The target is a nucleoside kinase: MKKLSLFIVTGASGTGKTTISSHVRKLLPDFDVFDMDIIDNVDWQIAKENWLRIAYSISLSGRGTVLCGTMVPENIESSDYIDQFDRILYMNLHCDDVTRETRLRARGWDENSIEDHKNFANWLLQNSKTTFDPPMQTIETTELTADGVAEQIKEWVLKNWCEE

The starting nanobody, numbered sequentially along its chain, is: EVQLVESGGRLVRTGGSLRLSCAASGFIEFIITRGWFRQAPGKEREVVAAIILSGGTTWHADFVKGRFTISRDNAKNTVYLQMNSLKPEDTAVYYCAAAFGTSMTIEGEYNYWGQGTQVTVSS

Predicted starting complex, target first:
């Protein structure tokens, strides 16, 4: 049985991932699109393993999955399911520092938490081509609508799905 | 906020043992690597030991081989440095550090640092 690819829309908090999942779902009716935050669990290791198990189970029916939520390859490298996919592909959502800070302050986050997420966002940019295989692309979301971002994600998913 | 807090540094005699602890808190889900560094007076800071959290892979510098052991307690988000057969040249400020990536030995790849704990080994 041919293995299917898994698609992950990642990025630091404040980049719009939660809003995007519903827009992407409408544009990719042949895919199952999830906001990973609907499992709000302090044990992130279990939550991410369960998401991979769900995506694998869906793949047995021939359907692809798009997971929207913060993830890096090292979060799942020990998973029993990692080898069940052909590729695990990441897309980074990034917005400028001012936009991210504004959104996170509106959520009531303190300055230290905002700084930590700024550091992580910058790390994702600096390491997208080296830590991720294939190299991770980034969508700049600062000036885009949710529909505009979702269209780019759709194009990315379909391009990589057809090339298998 | 990511915080790394070292503890356990003190004065010990040559040949003695000491266990350092480093507790992590805050935004640590994406921290992949933890390490111990040390800096003796007048010297550059150097990597002592490191561990990749997801697989438990460890690295130890040759100058501490067989004497120091890094370990982790996942439930407490704490890493340890067990230091045995201590020598006067082990006297230094010991720092724990944390990184988003898997590079264990490159100081510049570490994103967060503790304040340090003094270890002094007397003759």

Every structure, gain, loss and neutral effect here is computed rather than measured.

## Mutant 1

We begin with F30→G + G55→R + T57→K, which is predicted to be damaging. In the parent, our best design so far, F30 of CDR1 rests against the target's T70, N75 and F120. In CDR2, G55 grazes the target's E77, and T57 has no stable partner. The mutant cannot be placed reliably on the kinase, and we cannot single out one mutation as the cause.

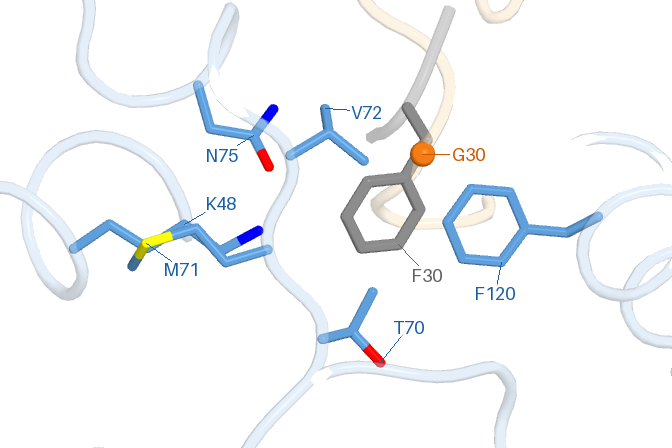
F30→G near target T70, N75 and F120, with the old side chain gray, the new one orange and target residues blue. Here and below, any dashes link polar atoms that lie close in one sampled model; a bond that most other predictions lack is treated as absent in the text.

## Mutant 2

M104→L, in CDR3, is predicted to be tolerated, with essentially no change. Neither methionine nor leucine engages the target consistently. A backbone hydrogen bond appears between binder E29 and target N75, but without an overall advantage the parent stays.

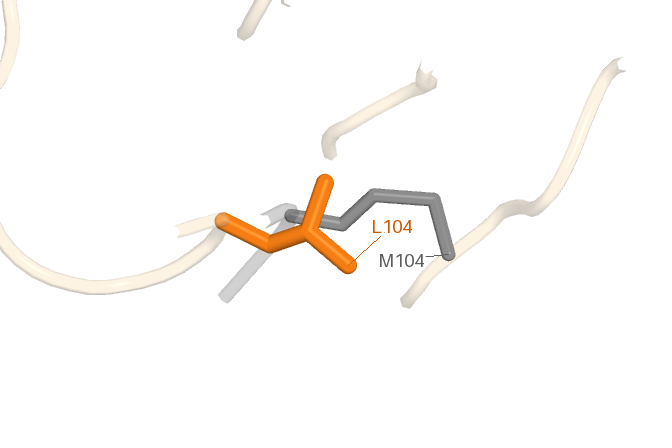
M104→L, with no target residue close enough to show.

## Mutant 3

Further along CDR3, N111→D is expected to hurt. The asparagine only brushes the target's W123, yet with aspartate no convincing complex emerges. A negative charge may be unwelcome here, though so faint a contact explains little.

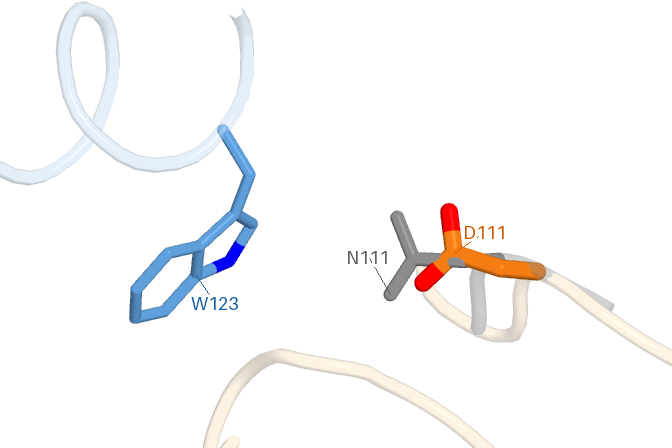
N111→D beside target W123.

## Mutant 4

G55→R on its own is a predicted gain. Where glycine hardly reaches the target's E77, arginine lies against it and forms a salt bridge, plausibly giving CDR2 a firmer hold on this acidic loop residue. The backbone hydrogen bond between binder E29 and target N75 also appears. This mutant becomes the parent.

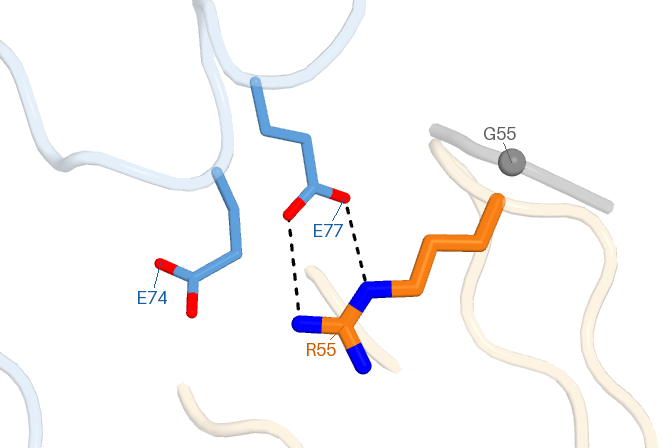
G55→R near target E74 and E77.

## Mutant 5

Now take F27→L + F30→W + I32→N, all in CDR1: a large predicted loss. The parent's F27 sits against target D116, H117 and F120, its F30 against T70, N75 and F120, and its I32 against E74. The mutant has no dependable binding mode. Shrinking one hydrophobic side chain, enlarging another and making a third polar probably spoils the loop's fit.

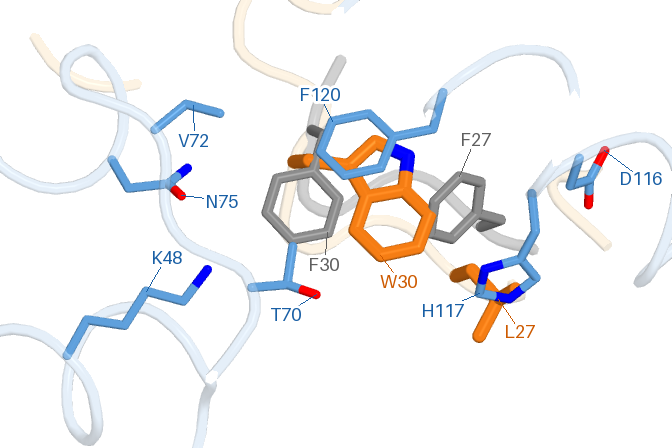
F30→W and F27→L among target T70, N75, D116, H117 and F120.

## Mutant 6

With T102→M, the modelled interaction gets weaker. This CDR3 threonine leans on the target's E74, while the longer, more flexible methionine finds no lasting contact. Binder Y112 gains packing against target D116, apparently too little to compensate.

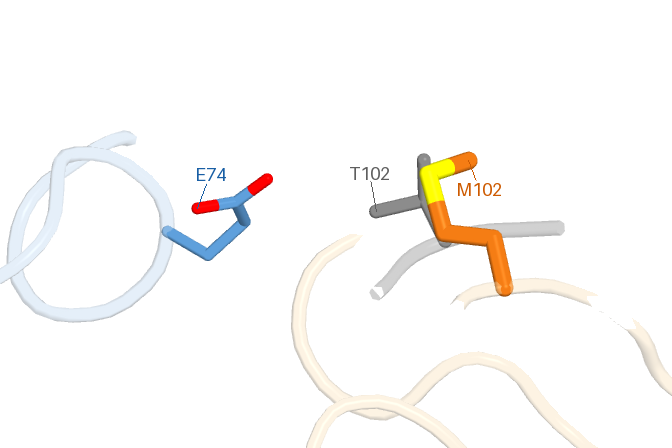
T102→M beside target E74.

## Mutant 7

N111→Q is predicted to be advantageous. In the current parent, the asparagine has no consistent partner, whereas glutamine just reaches the target's W123. An extra methylene without an added charge may suit this spot, although such a light touch is a thin explanation. We carry Q111 forward alongside R55.

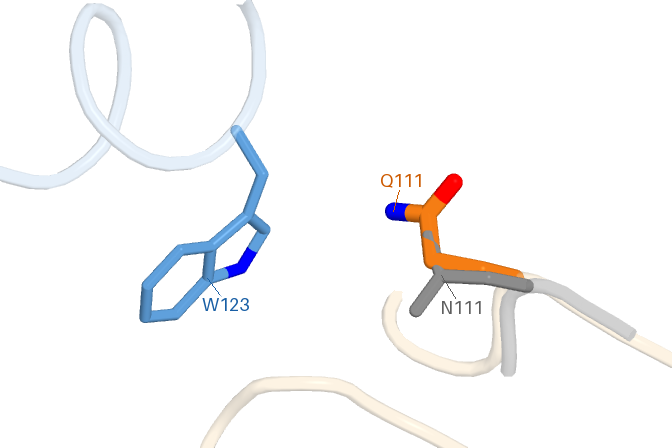
N111→Q beside target W123.

## Mutant 8

F27→T + I52→N + G101→W is expected to hurt badly. The parent's I52, in CDR2, and G101, in CDR3, only skim target E77 and W123 respectively, while its F27 lies against D116, H117 and F120. The mutant's position on the target is unresolved. Losing the ring at binder position 27 is a plausible cause, but so is crowding from the new tryptophan.

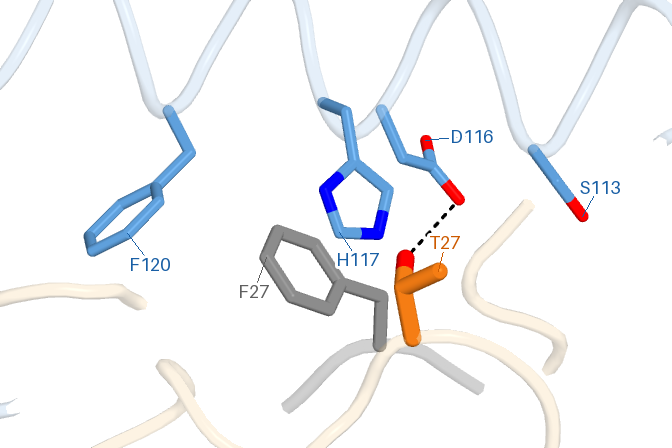
F27→T near target S113, D116, H117 and F120.

## Mutant 9

T57→K + T102→V + I106→D is predicted to impair binding. Valine, shaped much like threonine, keeps the contact with target E74. Binder positions 57, in CDR2, and 106, in CDR3, have no stable partner before or after. The contacts do not explain this loss.

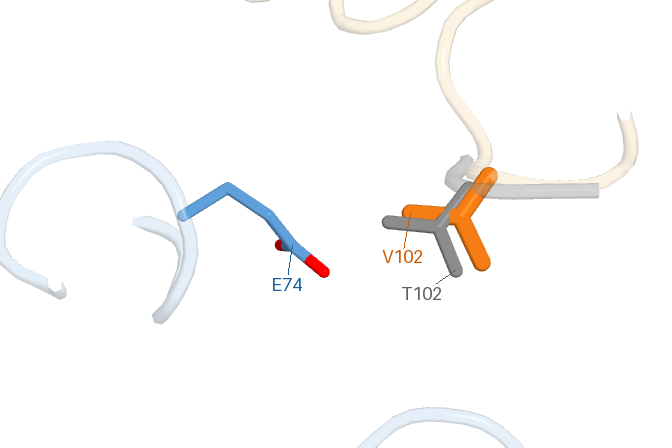
T102→V beside target E74.

## Mutant 10

T102→H is a predicted loss. Threonine sits against the target's E74, but histidine only grazes it. The ring may fit this spot less well than a compact, branched side chain.

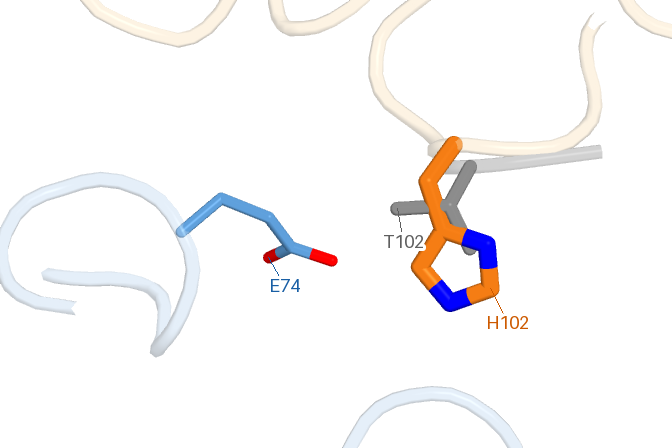
T102→H beside target E74.

## Mutant 11

With A99→G, the modelled interaction gets much weaker. Neither residue at this CDR3 position holds onto the target, but binder F30 loses a contact with target V72 that the current parent makes. The effect is presumably indirect: glycine allows more backbone freedom, and alanine may help keep the binding loops in shape.

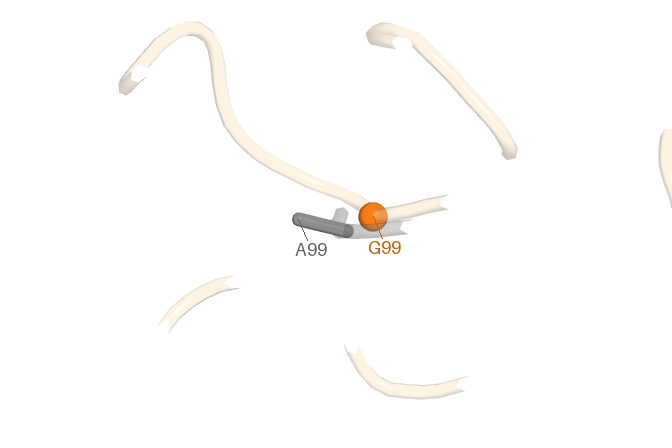
A99→G, with no target residue close enough to show.

## Mutant 12

F30→Q is predicted to be damaging. Phenylalanine touches the target's T70, V72, N75 and F120, and glutamine retains only T70 and F120. A polar amide is probably a poorer match for a patch that includes valine and an aromatic ring.

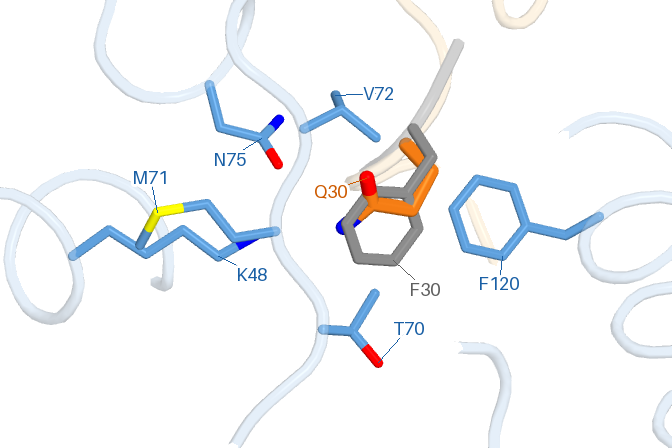
F30→Q among target T70, V72, N75 and F120.

## Mutant 13

E29→T + F100→W + Y112→R is predicted to impair binding severely. In the parent's CDR1, E29 lies against target W44, forms a salt bridge with K48 and makes a backbone hydrogen bond to N75. In CDR3, F100 meets target N119, F120 and W123, and binder Y112 hydrogen-bonds to target D116 and N119. No credible arrangement emerges for the mutant. Charge pairing, aromatic fit and hydrogen bonding could all suffer, and we cannot separate them.

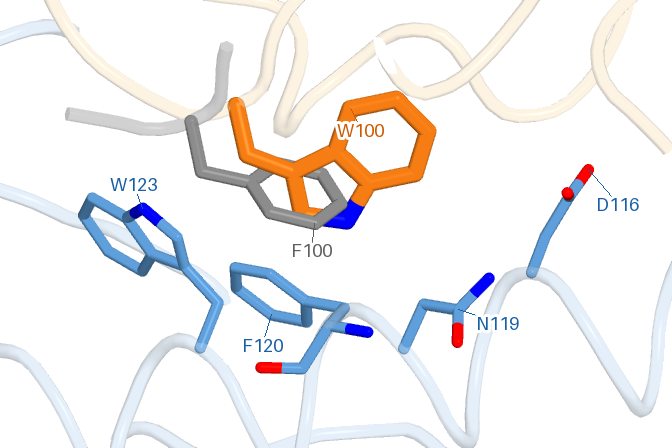
F100→W near target D116, N119, F120 and W123.

## Mutant 14

R55→A is expected to hurt. Alanine makes a backbone hydrogen bond to the target's E77, but arginine's packing and salt bridge are gone. Since glycine also falls short of arginine, a long, positive side chain seems to be what matters here.

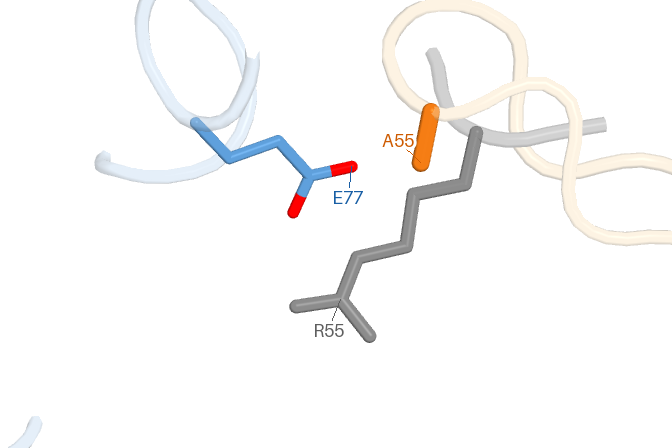
R55→A beside target E77.

## Mutant 15

F30→R brings a large predicted loss. Phenylalanine nestles among target T70, V72, N75 and F120, whereas the arginine mutant settles into no reliable orientation. Burying a charge in this partly nonpolar patch is likely costly, and the target's nearby K48 may repel it.

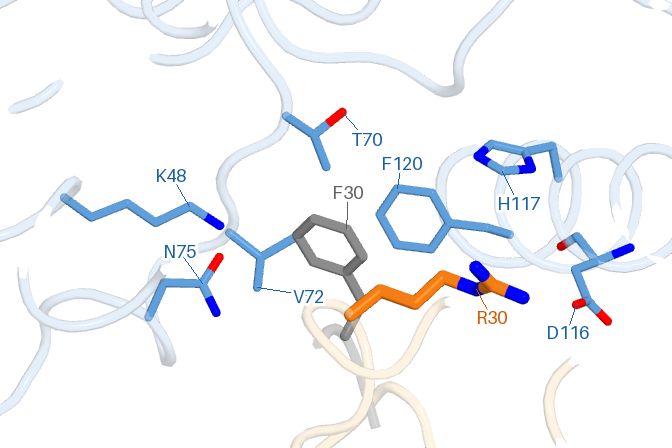
F30→R near target K48, T70, V72, N75 and F120.

## Mutant 16

With T102→S, the modelled interaction gets weaker. Serine keeps the hydroxyl but lacks the methyl group, and the contact with target E74 becomes marginal. This suggests that threonine's branched shape contributes to the fit.

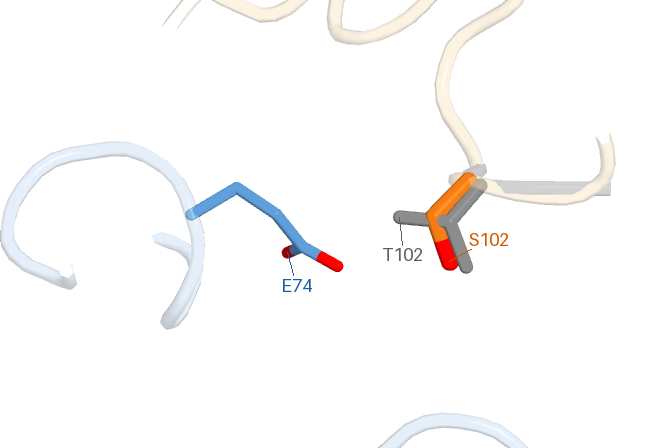
T102→S beside target E74.

## Mutant 17

F30→V + T57→K + I106→T is predicted to improve binding. Of phenylalanine's target partners, valine keeps only F120, but its neighbours move in: binder F27 picks up target T70, and binder I32 picks up target V72. Binder V2 also settles against target D116. Meanwhile, binder E1 loses a backbone hydrogen bond to D116, and binder R55 loses its packing against target E77 while keeping the salt bridge.

Binder positions 57 and 106 still have no regular partner. A smaller hydrophobic residue at position 30 may let CDR1 repack, but none of the mutations is tested alone, so they share the credit. All three go forward.

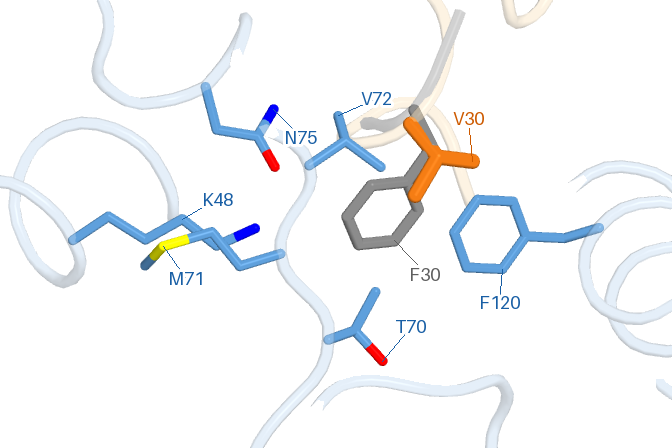
F30→V among target T70, V72, N75 and F120.

## Mutant 18

F27→P + I28→P + E29→K is predicted to be highly damaging. The parent's I28 makes no lasting contact, but its F27 spans target T70, D116, H117 and F120, and its E29 engages target W44, K48 and N75. The mutant yields no trustworthy complex. Adjacent prolines could distort CDR1, and the lysine could turn attraction to the target's K48 into repulsion.

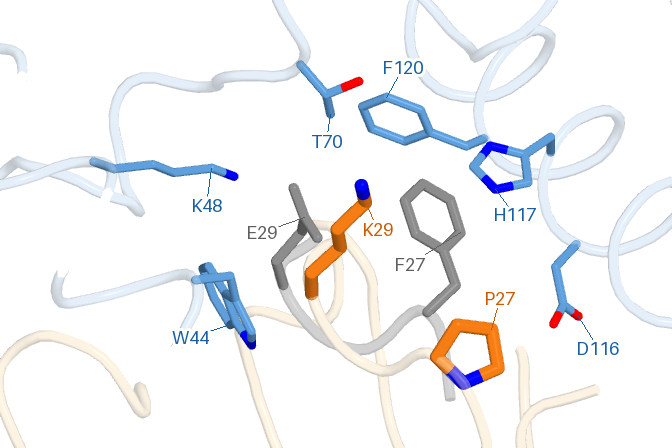
E29→K and F27→P near target W44, K48, D116, H117 and F120.

## What the predictions favor

The best design carries F30→V + G55→R + T57→K + I106→T + N111→Q. It is a large predicted gain over the start, with moderate confidence in the modelled interface.

Its sequence is: EVQLVESGGRLVRTGGSLRLSCAASGFIEVIITRGWFRQAPGKEREVVAAIILSRGKTWHADFVKGRFTISRDNAKNTVYLQMNSLKPEDTAVYYCAAAFGTSMTTEGEYQYWGQGTQVTVSS

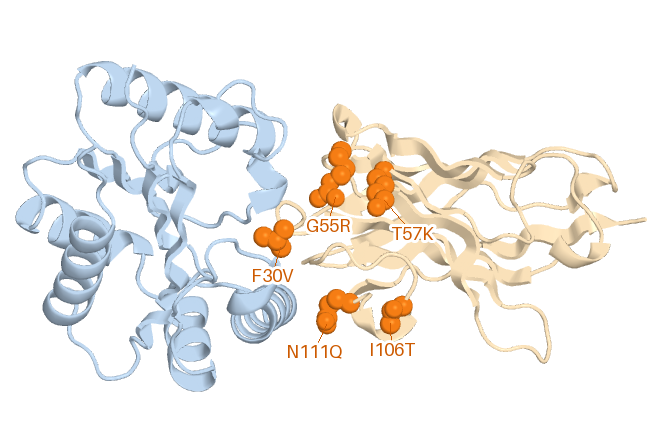
The final complex, with the target pale blue, the binder pale orange and side chains that differ from the start as orange spheres.

So what does this kinase want from a binder? The predictions favor hydrophobic packing around its F120, supplied by aromatic rings at binder positions 27 and 100 and a nonpolar residue at 30, valine in the best design. Binder I32 extends that surface to target V72 and E74, and threonine at binder position 102 suits E74 better than methionine, histidine or serine.

Around this core, they favor complementary polar groups: an acid at binder position 29 for target K48, arginine at 55 and serine at 54 for target E77, and tyrosine at 112 for target D116 and N119. Neutral glutamine is preferred at 111, where it ends up against target N119, and the binder's first two residues add hydrogen bonds to target N112, S113 and D116. Of all these preferences, only those at 30, 55, 102 and 111 are probed by single mutations.

The predictions argue against glutamine or arginine at binder position 30, aspartate at 111, and wholesale changes to CDR1 that remove F27. They also disfavor glycine at 99, where alanine seems to support the interface without being part of it.